# Substitutions in a minibinder against an ant MADF domain

The binder covers a mostly helical surface of a MADF domain-containing protein from ants (Formicidae), where nonpolar side chains lie among polar and charged ones. It is a 64-residue minibinder that faces the target with its second and third helices and the loop between them.

Target: MFYKEDEDGNLLDDISESKELDKEIISIVRANRFLYNKNEKLYSNTQMKRLAWTTIGENLSKKKTGVEVEHRFAQLRQRFVKERKKVIQSQGRSGAGASHQIYTPQWDLYNDLMFLADTIKHRK

Starting binder: MSAIEELRAEARALRADGGFSPEDREELEAYEEFLDFLAQFGNGAPRAFREVRAMIDEARRKKQ

Modelled complex:
Amino acid sequence: MFYKEDEDGNLLDDISESKELDKEIISIVRANRFLYNKNEKLYSNTQMKRLAWTTIGENLSKKKTGVEVEHRFAQLRQRFVKERKKVIQSQGRSGAGASHQIYTPQWDLYNDLMFLADTIKHRK
Amino acid sequence: MSAIEELRAEARALRADGGFSPEDREELEAYEEFLDFLAQFGNGAPRAFREVRAMIDEARRKKQ
């Protein structure tokens, strides 16, 4: 836990706390396929998924509402989709000249979210 | 055996008893999966547990 303000008033603890909470959320979702995989029977059950997000929020190291947790995961997924698209597009161009490189994401949580890769449909 | 494990076994037994449509069997399987999710929190999800019990009890009543 990193609850402190730096001497300039920046909330560095807020940034670190957010990343740690994000890792908690990701870990729980990764363990529970119905929260992300359309092939799961519960995936389409709005009532039970709402109950699941509420349960997750109640059990995080810093409590959040189910709406907040669901929204945060949606943001993380959206960013992962964008980063994954860059990787895939760079791979289609690979093997060419020396000036062209495979894109390597610099986002700390990218690898934690790789379990989503097969659930994301990339269009051209 | 925990209350979650007991309820999961109850749902599994109900699904195995036969007489359910494929759709109703899939629903019971989904409740079992949700109970596996709840087990990750130990006693940290009493409200969610009560709601799943009610759903499983309703499925049993539909069978009758």

Structures and binding effects here come from computation, so they are plausible estimates rather than measurements. Each variant is built on, and compared with, the template, meaning the best design so far. Substitutions always refer to the binder.

## Y31->A + L38->N

Y31->A + L38->N yields a binder predicted to grip the target far less firmly than the template. In helix 2, alanine only grazes target M48, which the tyrosine rests against. Binder N38 gains a hydrogen bond to target T55, but lost nonpolar surface probably outweighs it.

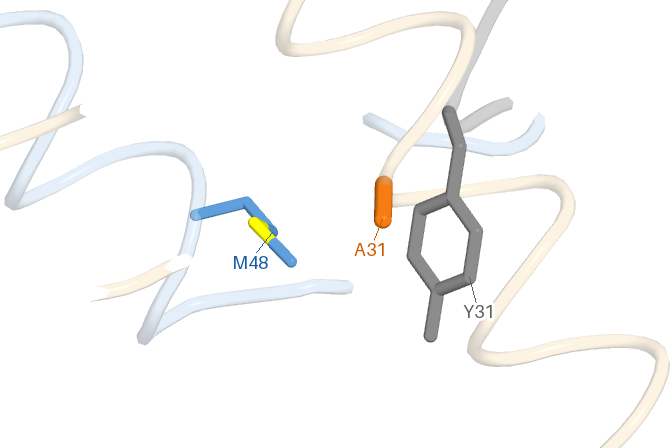
Y31->A beside target M48, with the old side chain gray, the new one orange and target residues blue. Only one of the repeated predictions is pictured each time, with dashes for its possible hydrogen bonds; the text counts only contacts that most of the models share.

## E26->H + F37->L

Predicted engagement of the target by the E26->H + F37->L variant wanes sharply. Histidine, like glutamate, lies against target K41. Binder F37, in helix 2, spans target N32, F34, A52, T55 and I56, whereas leucine keeps only N32 and A52. The smaller side chain may underfill this patch.

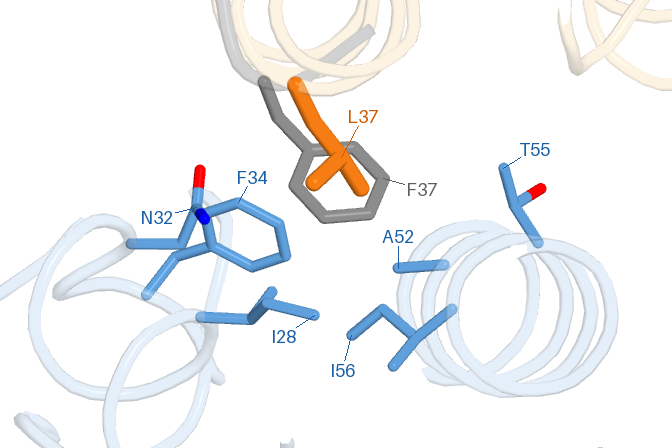
F37->L among target I28, N32, F34, A52, T55 and I56.

## F37->T + V52->M

On this prediction, F37->T + V52->M would make binding much weaker. Threonine hydrogen-bonds to target N32 but gives up the ring's broad packing. Methionine in helix 3 reaches target M48 better than valine does, apparently without making up the difference.

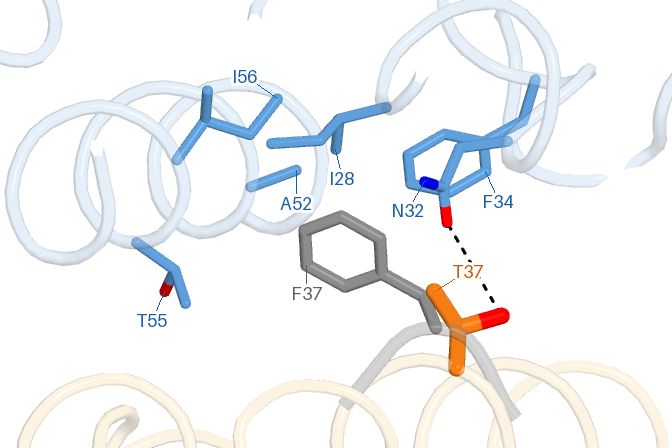
F37->T with target I28, N32, F34, A52, T55 and I56.

## E33->R + V52->F

Introduced into the template, E33->R + V52->F produces a predicted loss in binding. Arginine removes a like-charge pairing with target E40, but also leaves target F34 and only brushes L42. The new phenylalanine meets target M48, so added bulk there again accompanies a loss, though either substitution could be responsible.

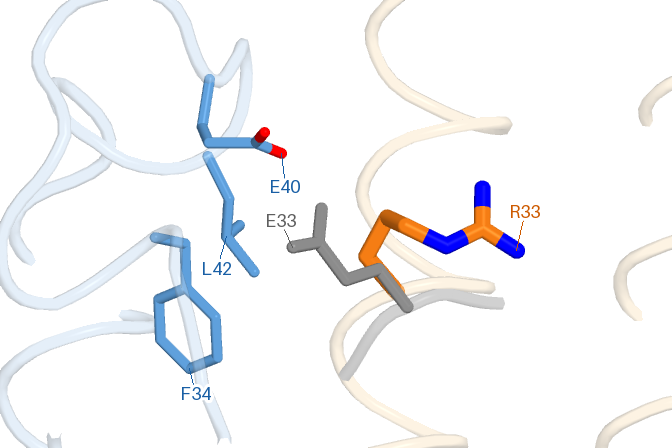
E33->R near target F34, E40 and L42.

## F37->Y + F41->Q

The F37->Y + F41->Q pair greatly reduces predicted affinity. Tyrosine shifts to target I28 and I56. Binder F41, in helix 2, covers target I28, T55 and N59, while glutamine keeps only N59. Hydrogen bonds from binder Q40 to target N32 and from the binder G44 backbone to target N59 also vanish, suggesting that the binder sits differently.

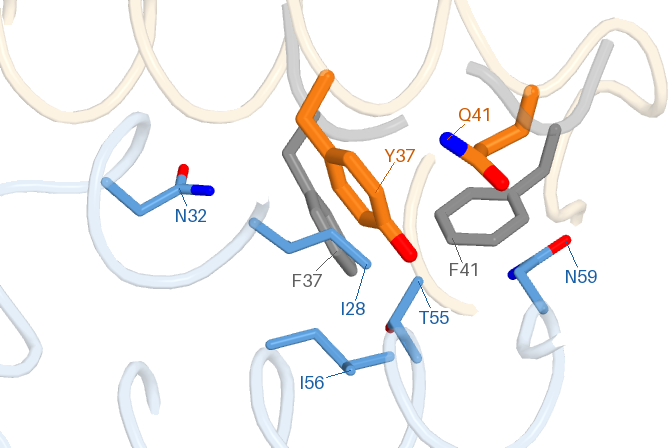
F37->Y + F41->Q near target I28, N32, T55, I56 and N59, with the old binder laid onto the new pose.

## F34->M + A48->S

F34->M + A48->S yields a binder expected to grip the target more firmly. Methionine retains the packing on target M48, L51 and A52, though not L42. In helix 3, serine trades alanine's contact with target L51 for a hydrogen bond to T55, and binder L38 and A45 now settle on that threonine too. A closer fit there may explain the gain. Both substitutions enter the template.

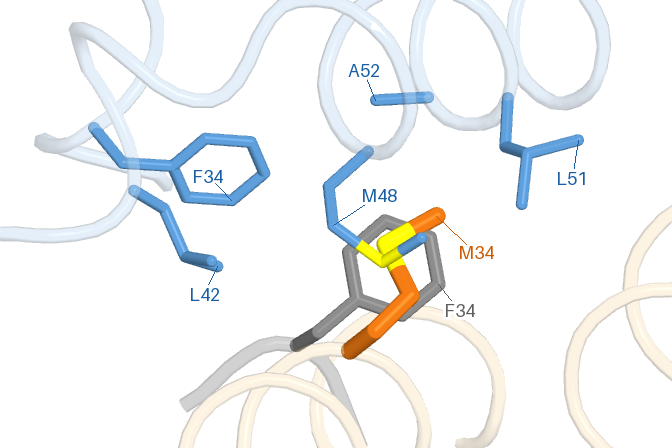
F34->M among target F34, L42, M48, L51 and A52.

## M34->D + F41->M

Modelled engagement by the M34->D + F41->M variant falls steeply. The complex cannot be placed reliably, so there are no contacts to interpret. Burying aspartate against target M48, L51 and A52 would plausibly be costly, but the ring at binder position 41 is lost as well.

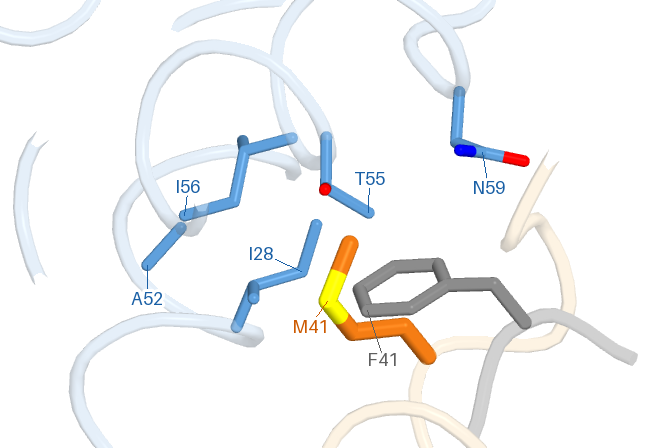
F41->M near target I28, A52, T55, I56 and N59, with the variant laid onto the earlier design's pose.

## A30->D + M55->L

On this prediction, A30->D + M55->L would make binding stronger. In helix 2, alanine only skims target L42 and N45. Aspartate packs against L42, hydrogen-bonds to N45 and takes over the salt bridge to target K41 from binder E29, while binder E26 gains a backbone hydrogen bond to that lysine. Leucine in helix 3 touches target Q47 and M48 less than methionine does, so the polar network is the likelier source of the gain. Both substitutions join the template.

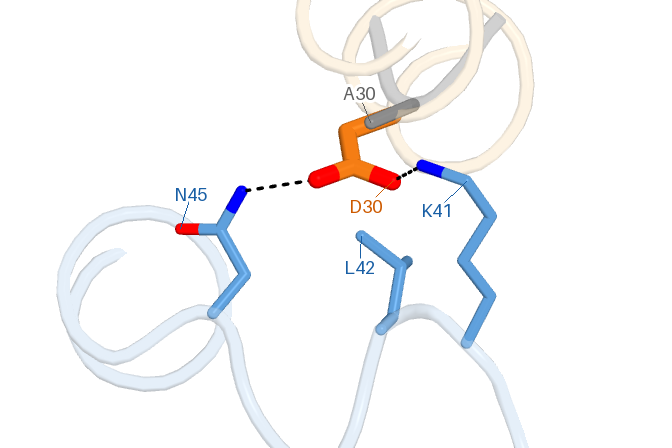
A30->D with target K41, L42 and N45.

## F41->L + R47->E

Introduced into the template, F41->L + R47->E produces a computed loss in binding. Leucine keeps target I28 and N59 but leaves T55. In helix 3, binder R47 forms a salt bridge with target E58; glutamate puts like charges together there, although it finds target K63. Lost packing and repulsion may both contribute.

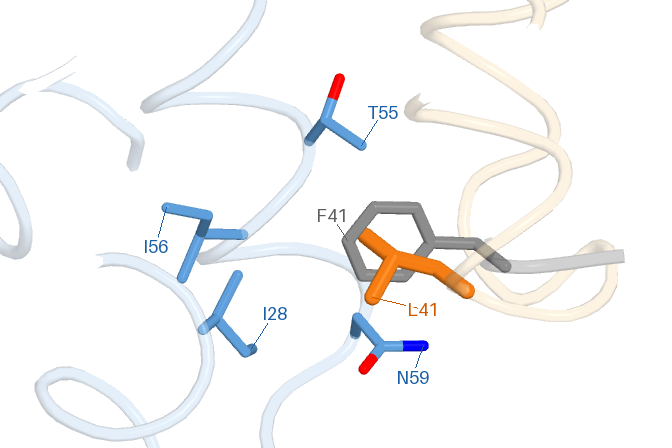
F41->L beside target I28, T55, I56 and N59.

## E26->D + E51->A

The E26->D + E51->A pair is about neutral for predicted affinity. Aspartate keeps the backbone hydrogen bond to target K41 and adds a salt bridge. Alanine in helix 3 still meets target L51, suggesting that this contact needs no long side chain. The template stays.

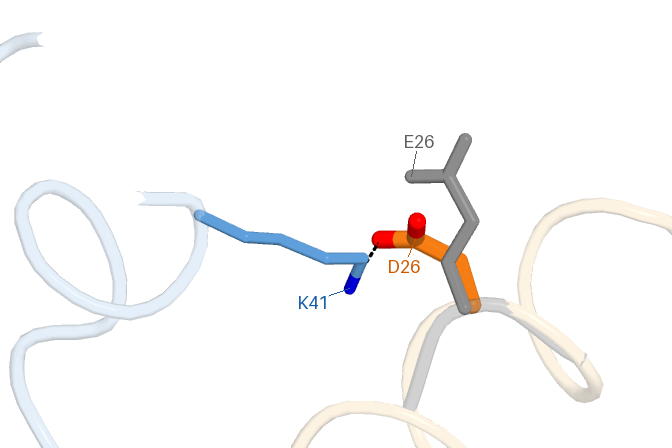
E26->D beside target K41.

## E33->R + F41->Q

E33->R + F41->Q yields a binder predicted to hold the target less firmly. Arginine keeps contact with target L42 but brings positive charge near target K41. Glutamine retains only target T55, and binder Q40 loses its hydrogen bond to target N32. Either substitution could account for the decline.

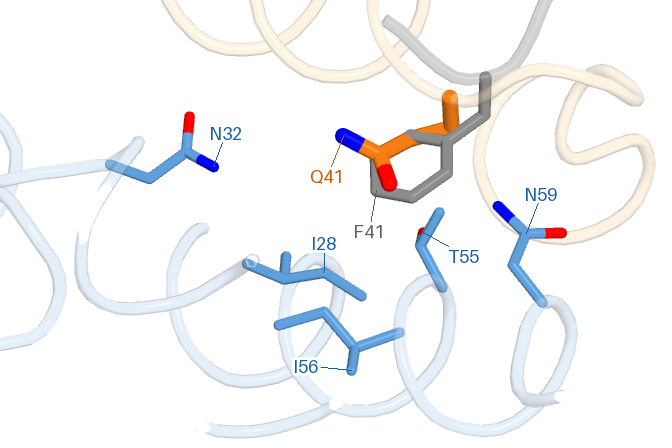
F41->Q with target I28, N32, T55, I56 and N59.

## E33->D + S48->V

Predicted engagement by the E33->D + S48->V variant is essentially unchanged. Aspartate stays against target L42, and binder E29 regains its salt bridge to target K41. Valine exchanges the hydrogen bond to target T55 for packing on L51 and T54, so that bond seems replaceable. Neither substitution is kept.

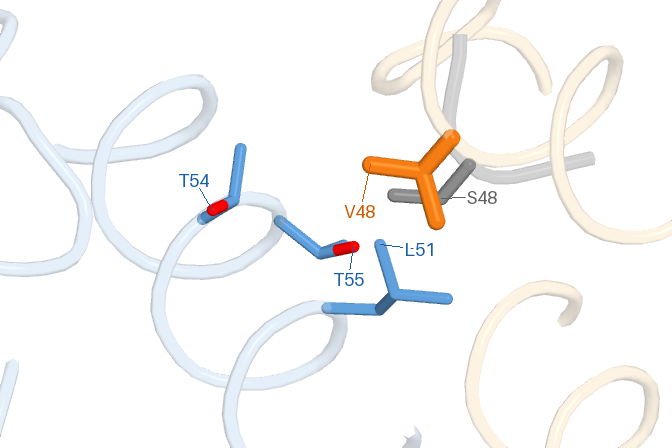
S48->V near target L51, T54 and T55.

## E29->Q + L55->P

On this prediction, E29->Q + L55->P would make binding far weaker. Glutamine loses the charge and most of the contact beside target K41. Proline, like leucine, only grazes target M48, but it lacks a backbone NH and may distort helix 3. The loss of binder G44's hydrogen bond to target N59 fits such a wider disturbance.

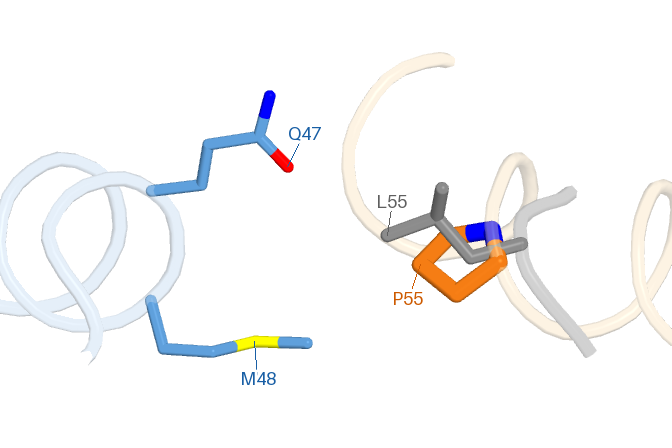
L55->P near target Q47 and M48.

## E26->D + E33->M

Introduced into the template, E26->D + E33->M produces no net change in predicted binding. Aspartate again adds a salt bridge to target K41, and methionine lies along target K41 and L42. Binder position 33 apparently needs no negative charge. The template is retained.

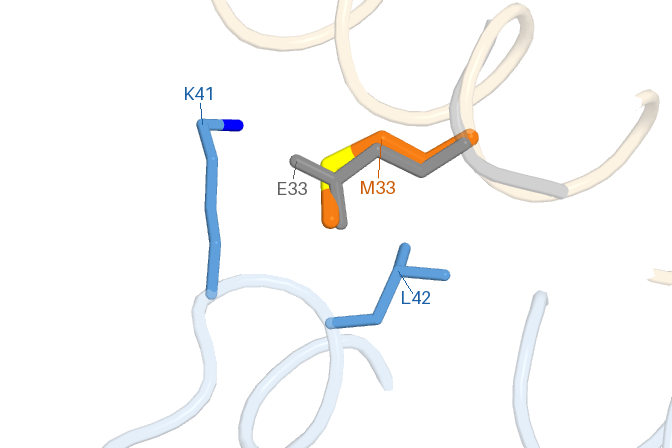
E33->M against target K41 and L42.

## E33->D + L55->V

The E33->D + L55->V pair reduces predicted affinity. Aspartate gains a salt bridge to target K41, but valine makes no lasting contact. Binder E26 loses its hydrogen bond to target K41, and binder M34 moves from target A52 to F34. Since E33->D is tolerated alongside S48->V, suspicion falls on valine, which is shorter than leucine and less suited to helices.

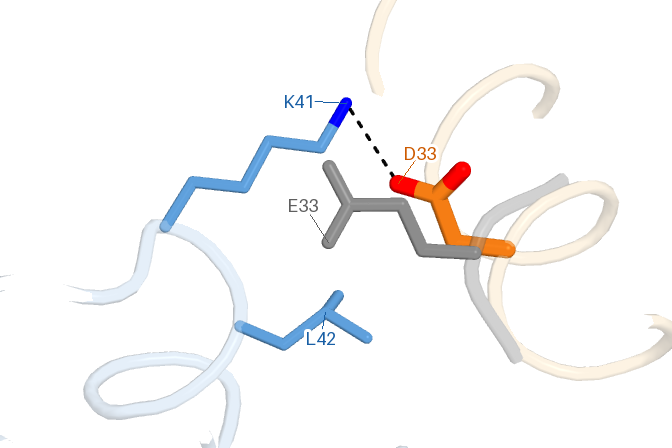
E33->D beside target K41 and L42.

## M34->F + S48->G

M34->F + S48->G yields a binder expected to grip about as firmly as the template. Phenylalanine covers target M48, L51 and A52 just as methionine does. Glycine gives up the hydrogen bond to target T55, while binder R47 gains contact with target T54. Neither binder M34 nor S48 seems essential, so the contacts do not fully explain their earlier gain. The template stands.

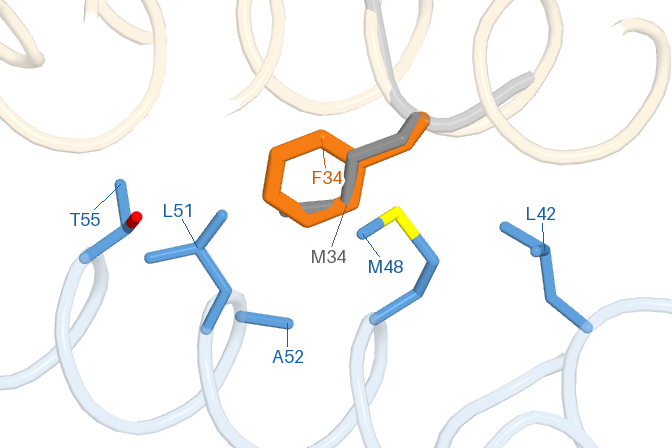
M34->F among target L42, M48, L51, A52 and T55.

## F41->S + R47->H

Computed engagement by the F41->S + R47->H variant weakens. Serine leaves target I28 and scarcely reaches T55 and N59, and histidine loses the salt bridge to target E58. Binder Q40 also releases target N32. Both side chains are probably too short for their former roles.

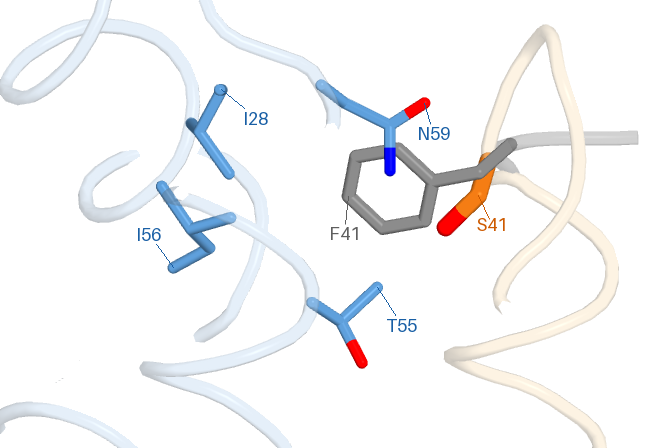
F41->S near target I28, T55, I56 and N59.

## F41->I + R47->K

On this prediction, F41->I + R47->K would make binding weaker. Isoleucine touches the same target residues as phenylalanine, I28, T55 and N59, yet lysine only brushes target E58 despite its positive charge. The lost salt bridge may matter, as may the difference between a branched chain and a flat ring.

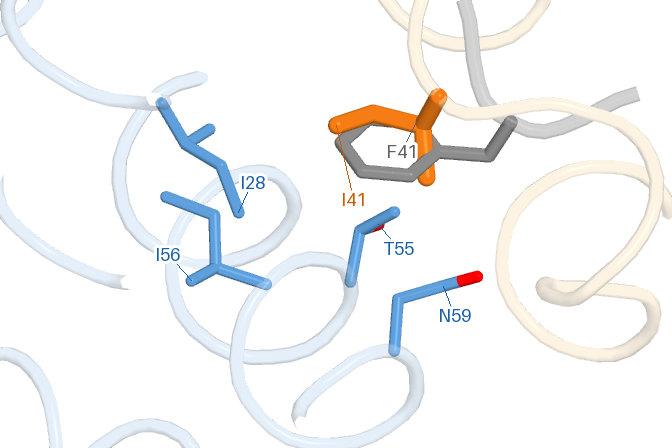
F41->I against target I28, T55, I56 and N59.

## F41->L + E51->R

Introduced into the template, F41->L + E51->R produces a predicted loss in binding. Leucine keeps target I28 and T55 but not N59, and binder E33 leaves target L42. Arginine still rests on target L51. With binder R47 intact here, the recurring loss points toward the missing ring, although no variant changes it alone.

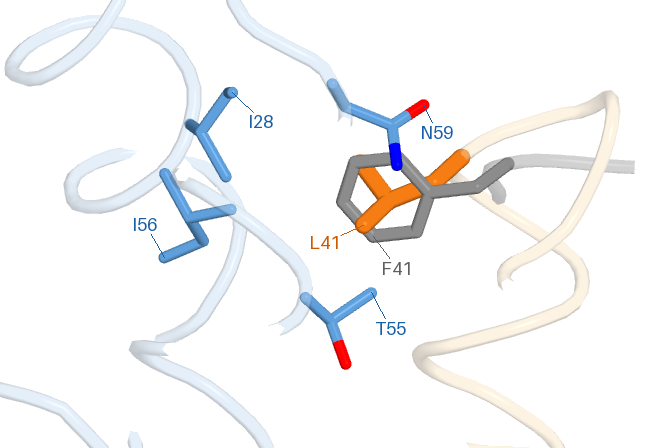
F41->L with target I28, T55, I56 and N59.

## The resulting design

The best design carries A30->D + F34->M + A48->S + M55->L. It is predicted to bind better than the starting design, with a confidently modelled interface.

Final binder: MSAIEELRAEARALRADGGFSPEDREELEDYEEMLDFLAQFGNGAPRSFREVRALIDEARRKKQ

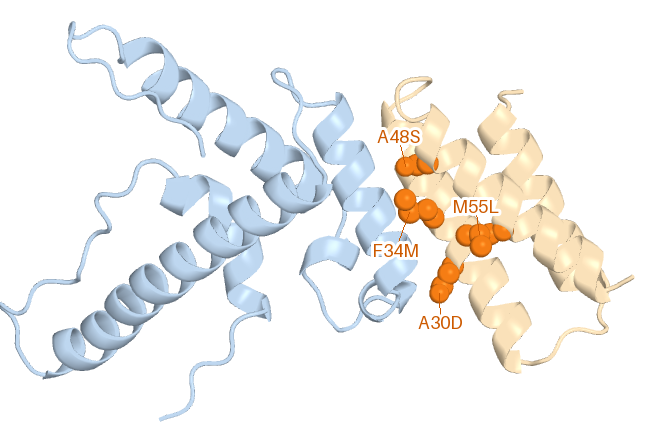
The whole final complex, with the target pale blue, the binder pale orange and side chains that differ from the start as orange spheres.

## What this target asks of a binder

The predictions favor a nonpolar center on helix 2. Binder F37 spans the patch around target F34, A52 and I56, and binder F41 covers target I28, T55 and N59. Every variant replacing either phenylalanine fares worse, though always with a second substitution. Binder position 34 suits methionine or phenylalanine against target M48, L51 and A52, and binder Y31 and L38 appear worth keeping.

At the edges, the predictions favor complementary charge: acidic side chains around target K41, notably binder D30, which also reaches target N45, and binder R47 opposite target E58. Binder position 48 accepts serine, valine or glycine, position 26 either acid, position 33 either acid or methionine, and position 51 alanine.

The predicted losses argue against small or charged residues in the nonpolar center, arginine at binder position 33, and proline or valine at binder position 55. Extra bulk at binder position 52 shows no benefit in the pairs tried.